Mutations in a minibinder against a DUF2703 domain-containing protein

The starting design is an 84-residue helical minibinder that sits against loops of a DUF2703 domain-containing protein from the Bacteroidota/Chlorobiota group.

Target: MVRVEVQYFRGCPNSDEMIRQVKEAIKDLDGVEYNEVLIETEELARKYGFRGSPTLLINGKDFEGMPIPPLASLSCRVYIKGLPTIEQIREKISSILENK

Starting design: SKQEDLERAMKQLRDEMLFLFKEALPGLDPKIIEEVYDRYEPELRKWVKKFVDKDEEVPSKEAIEKFGIPILKELKEIDKELNQ

Folding the sequences together gives this model.
Amino acid sequence: MVRVEVQYFRGCPNSDEMIRQVKEAIKDLDGVEYNEVLIETEELARKYGFRGSPTLLINGKDFEGMPIPPLASLSCRVYIKGLPTIEQIREKISSILENK
Amino acid sequence: SKQEDLERAMKQLRDEMLFLFKEALPGLDPKIIEEVYDRYEPELRKWVKKFVDKDEEVPSKEAIEKFGIPILKELKEIDKELNQ
Repeated sequence: MVRVEVQYFRGCPNSDEMIRQVKEAIKDLDGVEYNEVLIETEELARKYGFRGSPTLLINGKDFEGMPIPPLASLSCRVYIKGLPTIEQIREKISSILENK
Repeated sequence: SKQEDLERAMKQLRDEMLFLFKEALPGLDPKIIEEVYDRYEPELRKWVKKFVDKDEEVPSKEAIEKFGIPILKELKEIDKELNQ
């Protein structure tokens, strides 16, 4: 079972698109548990070690390799290189499923 | 390229900041919000470029604190004058 989680804040520009991409990436995969976590307060941001919205975690590890920030806050995350693509997401999850 | 990365970062920050300003000041004309943002944009761009050139994460919280808060403060003054 691969756990896929998107942590997001409603007002951030990439959140809807990442959620859409992740759902498409996993729709035909077996053994995936998908969850969305809405982070709407500074308290929740601190509790989750929020890296900014949106954040994609696979088995608790950030897709881009970003560590938990020292001062987690309710903020948007800038994806300088663009969001992960559907194929990149699917490939990483499939690789984990095959190596289990 | 570095230039494409910079434009992508600037668009994401613009979208974030404009959203926050519109939520904070829902009665204020969005064109006014954009005009005020545009005056600060060159300095924000210069600041963001430092991170992009080094392939470093752009700290969105710091961008809001350094640029977003001053912009919002100016927008609140304009809103107050227009709604008196």

Binder helix 1 runs across the target from K81 to G11, while a binder loop and the start of helix 3 meet the target between S73 and K81. All structures and binding outcomes here are computational estimates, and none has been measured. Each candidate is compared with the parent sequence, the best design up to that point, and mutations always refer to the binder.

1. L13M with D15Q is predicted to bind more weakly. In the parent's helix 1, L13 rests on target V78 and D15 on target P13. Methionine is more flexible than leucine and glutamine removes a charge, but the candidate cannot be placed reliably, so the cause is unclear.

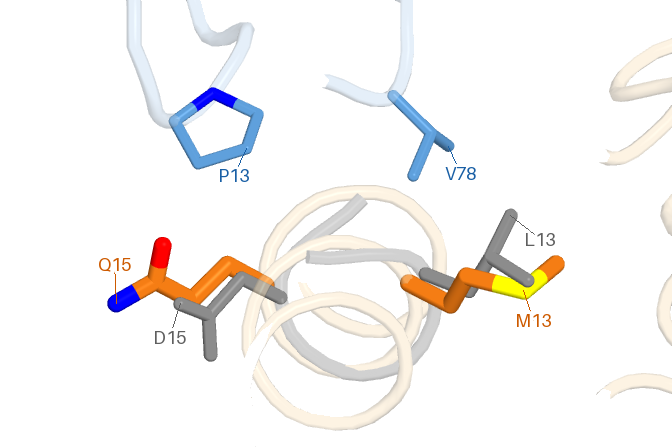
L13M and D15Q near target V78 and P13, with old side chains gray, new ones orange and target residues blue. In every panel, a dashed line is a polar contact in that particular model; the text goes by what most predictions agree on, which may be fewer bonds.

2. R8E with A9E is expected to reduce affinity sharply. Binder R8 hydrogen-bonds to the backbone of target I80 and lies against K81, while binder A9 grazes target V78 and I80. No dependable pose emerges. Glutamate cannot replace arginine as a hydrogen-bond donor, and a charge at position 9 probably suits its hydrophobic neighbors poorly.

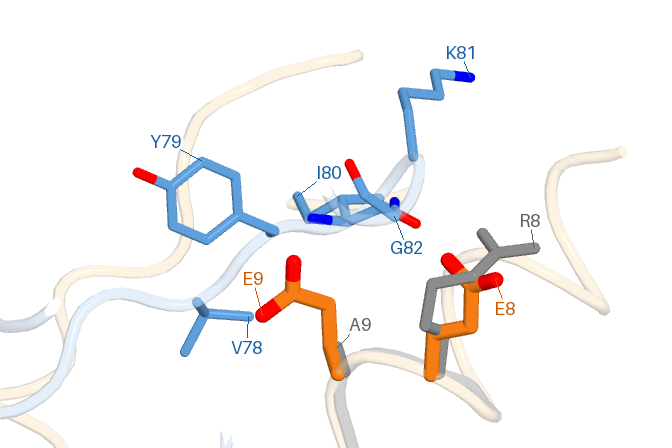
R8E and A9E, overlaid on the parent's pose, beside target V78 through G82.

3. With A9S and D55E, the modelled interaction gets much weaker. Serine puts a hydroxyl near target V78 and I80, and glutamate lengthens the loop residue that forms a salt bridge with target K81. Either could upset a close fit, though the uncertain pose cannot show which.

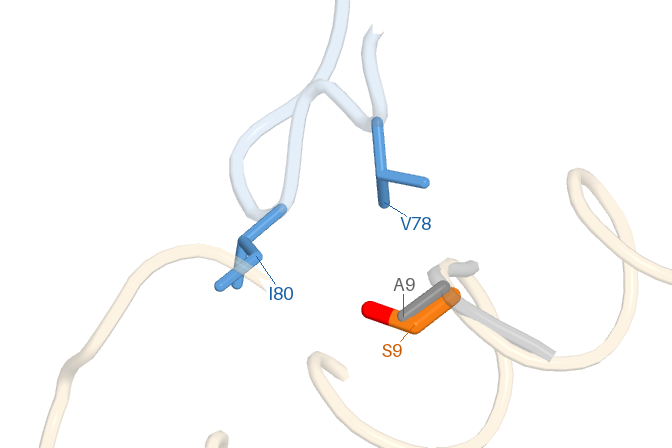
A9S beside target V78 and I80.

4. D15L with S60F is predicted to destabilize the complex severely. Binder S60, in helix 3, hydrogen-bonds to the backbone of target C76, which a phenyl ring cannot do. Leucine also replaces the acid beside target P13. The binding mode becomes uncertain, and either change may contribute.

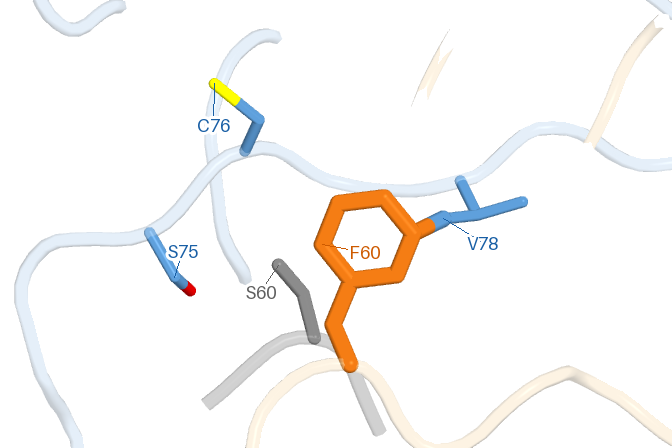
S60F near target S75, C76 and V78.

5. Q12W with S60F is also expected to bind far more weakly, and yields no reliable pose. In helix 1, Q12 hydrogen-bonds to target N14 and the Y79 backbone while lying against V78 and Y79. Tryptophan is unlikely to reproduce that amide's bonds, and the S60 hydroxyl is again missing.

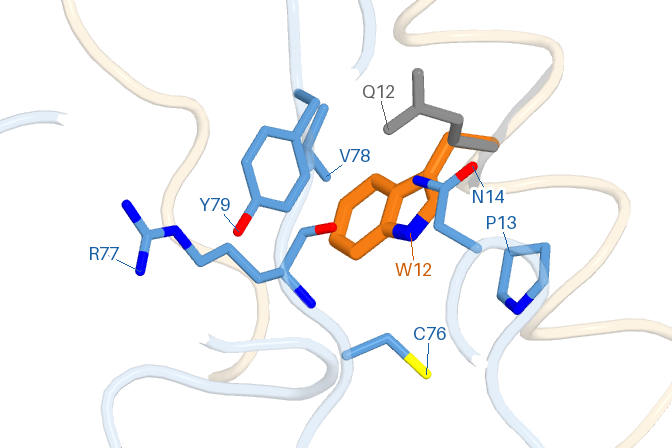
Q12W, overlaid on the parent's pose, among target P13, N14, V78 and Y79.

6. D5Y and S60D together bring a large drop in predicted affinity. Binder D5, early in helix 1, touches target I80 and forms a salt bridge with K81, which neutral tyrosine cannot keep. Aspartate at 60 is small but lacks serine's ability to donate a hydrogen bond. The candidate's placement is unresolved.

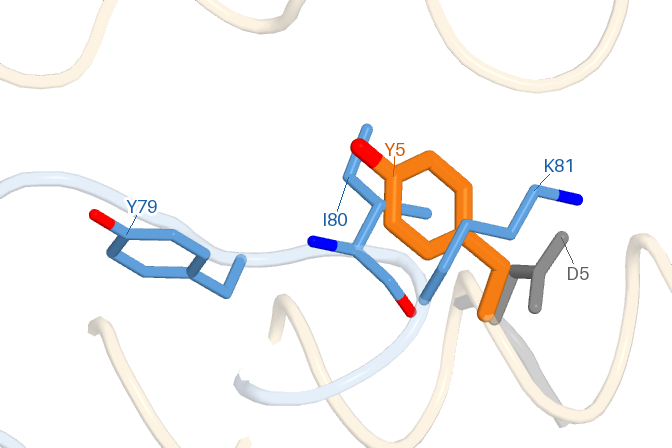
D5Y, overlaid on the parent's pose, near target Y79, I80 and K81.

7. The modelled interaction gets weaker with E57K and K61Y. Binder E57, in the loop, only brushes target V78, and binder K61, in helix 3, leans on target S73. One mutation reverses a charge and the other adds a ring, but without a trustworthy pose these light contacts do not explain the loss.

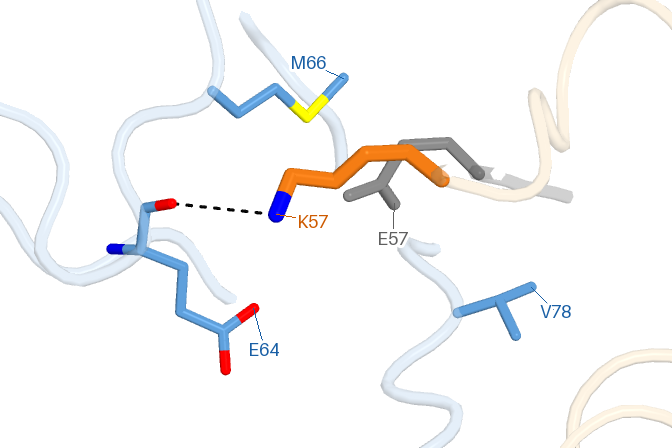
E57K near target E64, M66 and V78.

8. F19W with E81K is predicted to bind more tightly and becomes the parent sequence. In helix 1, tryptophan covers target G11 as phenylalanine did, and a broader ring may suit the exposed backbone of a glycine. Binder position 81, in helix 3, has no lasting target contact before or after, so the contacts leave the source of the gain open.

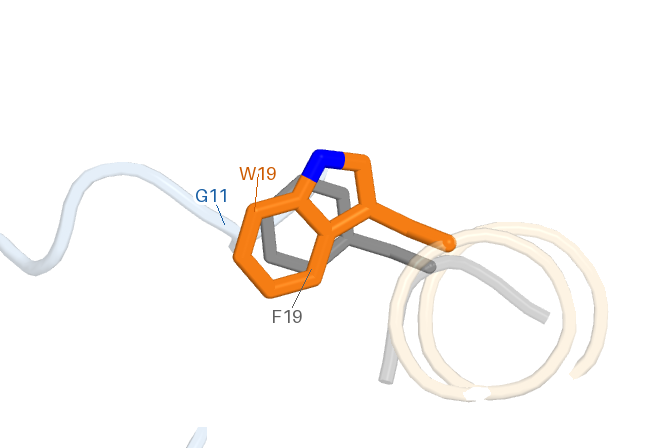
F19W against target G11.

9. D15H with E56L leaves predicted affinity about the same, and the parent is retained. Histidine keeps the contact with target P13, and binder position 56, in the loop, still just grazes target I80. Binder Q12 now also touches target P13, and binder E16 hydrogen-bonds to the target C76 backbone, without net benefit. An acid at 15 is apparently not essential.

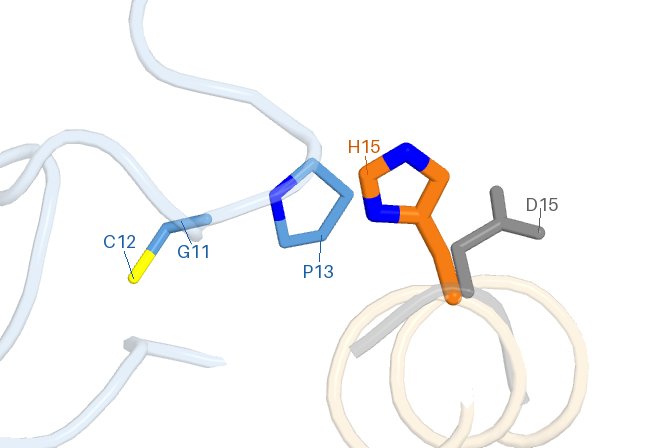
D15H beside target G11, C12 and P13.

10. E56L with S60M is expected to reduce affinity greatly, and no credible pose remains. Since E56L is tolerated in candidate 9, suspicion falls on S60M. Like phenylalanine and aspartate, methionine has no hydroxyl to offer the backbone of target C76.

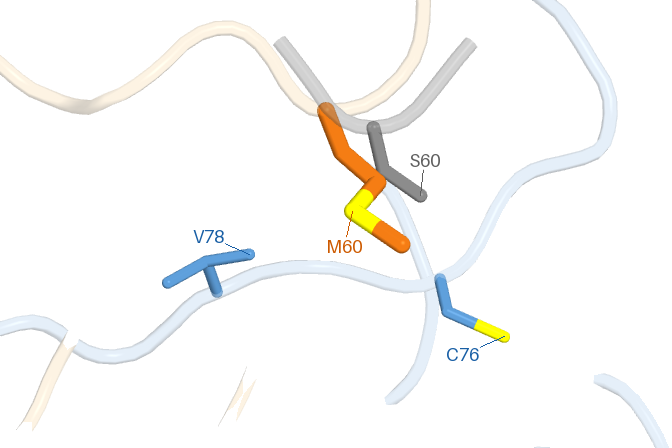
S60M near target C76 and V78.

11. D5S with L13F is predicted to destabilize the complex strongly. Serine gives up the charge that pairs with target K81, and phenylalanine puts a rigid ring where leucine fits against target V78. Both are plausible causes, but the structure is too uncertain to separate them.

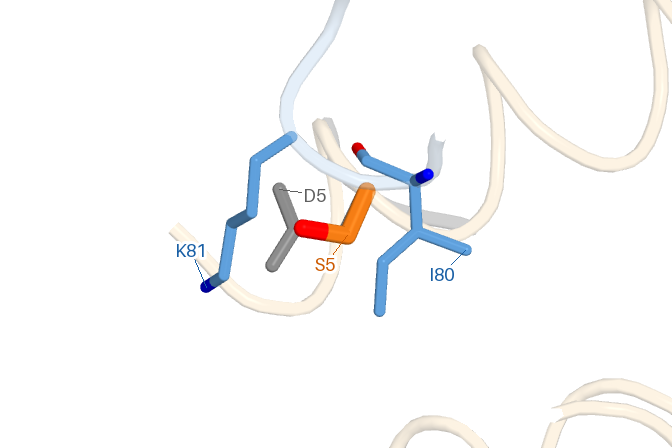
D5S, overlaid on the parent's pose, near target I80 and K81.

12. W19F with D38N makes little difference to modelled binding, so the parent stays. Phenylalanine again lies on target G11, and binder position 38, in helix 2, has no steady target contact. Either ring seems to serve, which cautions against crediting tryptophan alone for candidate 8.

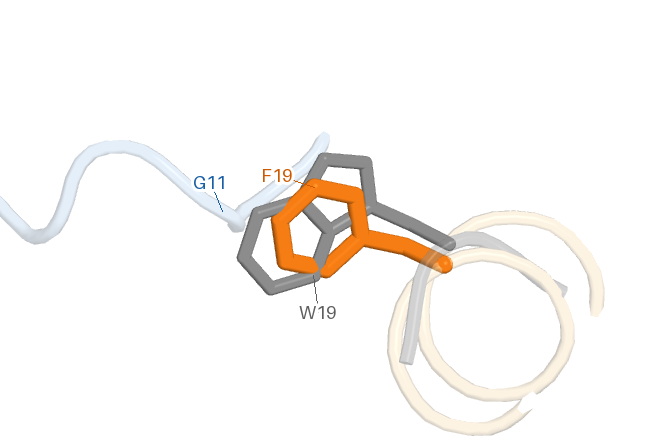
W19F against target G11.

13. D15E with E16R is expected to enhance affinity greatly, and both mutations are carried forward. Binder E16 lay against target C76; arginine keeps that contact, reaches G11 and hydrogen-bonds to the backbones of target R10 and G11. Binder E15 still meets target P13. Elsewhere, binder W19 gains contact with target R10, and binder K61 forms a salt bridge with target E42. Arginine's long reach and guanidinium donors are the likeliest explanation, although the pair is not separated.

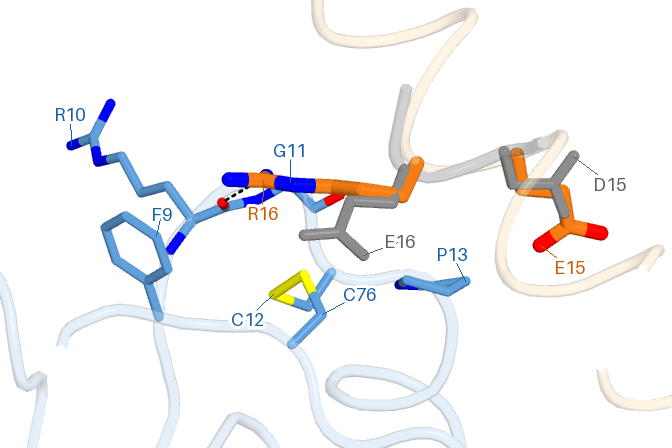
E16R and D15E beside target F9 through P13 and C76.

14. L13I with V52I is predicted to bind more weakly. Binder position 52, in helix 2, now sits more fully against target I80, but isoleucine at 13 nearly loses leucine's contact with target V78. Branching closer to the backbone probably spoils that fit, outweighing the added packing.

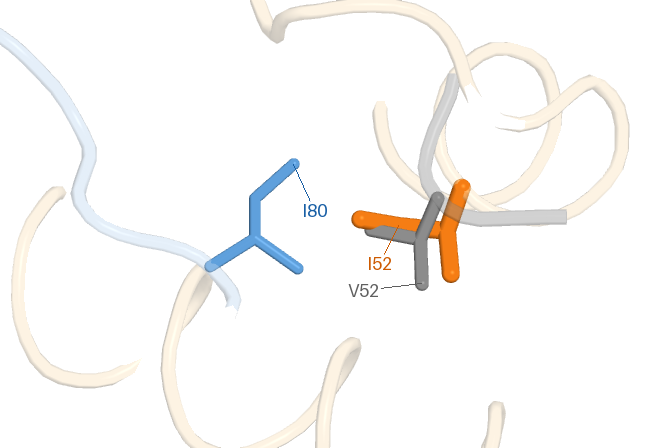
V52I against target I80.

15. With E57M and K61N, the modelled interaction gets stronger, and this candidate becomes the parent. Binder E57 lies against target M66 in the preceding design, and methionine keeps that contact with a better hydrophobic match. Asparagine at 61 gives up the salt bridge to target E42 and the S73 contact, instead hydrogen-bonding to the L74 backbone and resting on S75. Either mutation could supply the gain.

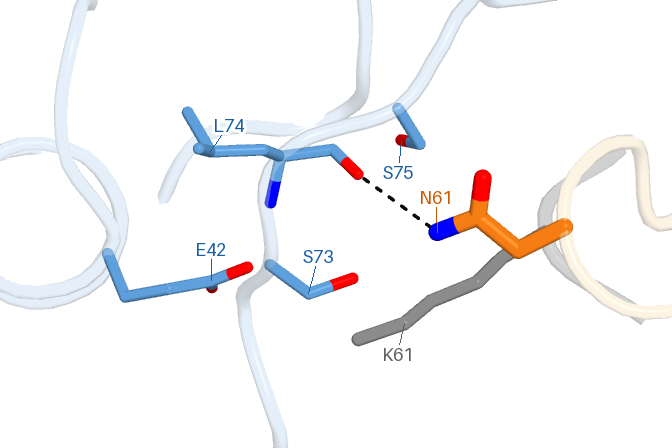
K61N near target E42, S73, L74 and S75.

16. E15R with V52A causes a steep fall in predicted affinity. Arginine reverses the charge beside target P13, directly next to binder R16. Alanine shrinks a residue that only skims target I80 but may support the binder's own fold. With no reliable pose, both explanations are tentative.

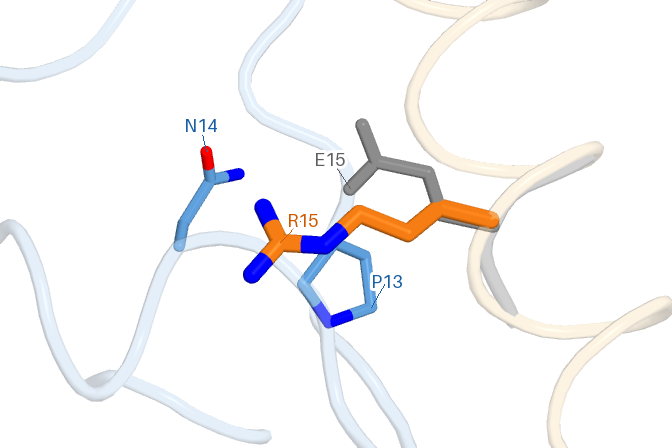
E15R, overlaid on the parent's pose, near target P13 and N14.

17. D5V with R16K is predicted to bind far more weakly and has no well-defined placement. Valine removes the salt bridge to target K81. Lysine keeps the charge at 16, but its single amine may not span the backbones of target R10 and G11 as arginine does. The loss cannot be assigned to either alone.

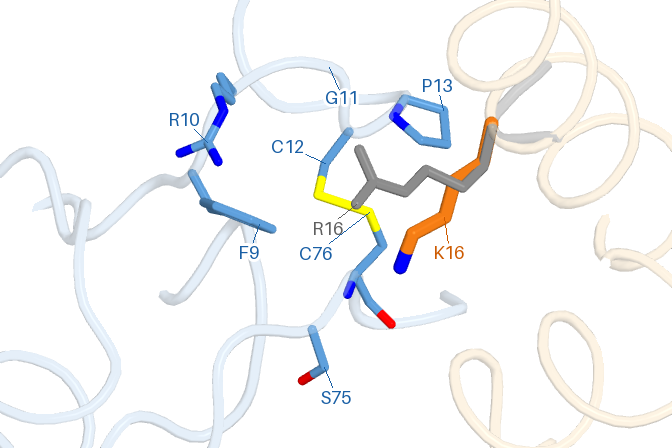
R16K, overlaid on the parent's pose, near target R10, G11 and C76.

The best design is candidate 15, which carries D15E, E16R, F19W, E57M, K61N and E81K. It is predicted to bind far more tightly than the start, with a confidently modelled interface.

Final design: SKQEDLERAMKQLRERMLWLFKEALPGLDPKIIEEVYDRYEPELRKWVKKFVDKDEMVPSNEAIEKFGIPILKELKEIDKKLNQ

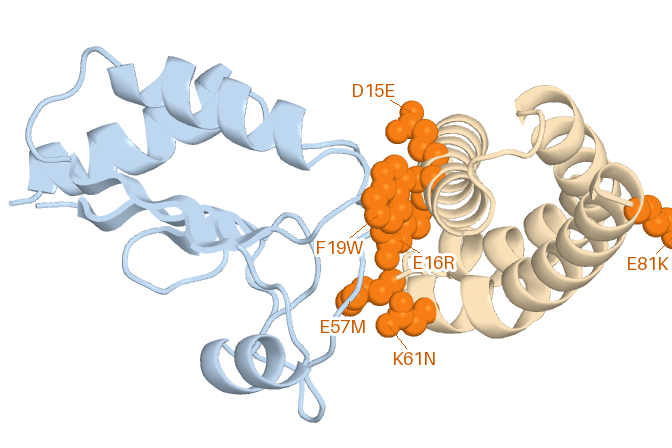
The final complex, with the target pale blue, the binder pale orange and side chains that differ from the start as orange spheres.

For this target, the predictions favor side chains that hydrogen-bond to its loop backbones: binder R8 to target I80, Q12 to Y79 (and to N14), R16 to R10 and G11, S60 to C76, and N61 to L74. They also favor acids at binder positions 5 and 55 to pair with target K81. Around these polar contacts, they favor binder L13 and V58 against target V78, M57 against M66, E15 beside P13, and an aromatic ring at 19 over G11.

Because mutations come in pairs, the cautions rest on patterns. Every candidate that replaces binder D5, A9, L13 or S60 is predicted to bind more weakly, with the clearest case for keeping the small hydroxyl at 60. The predictions also argue against an acid at 8, a bulky ring at 12 or arginine at 15, and against assuming that lysine can stand in for arginine at 16.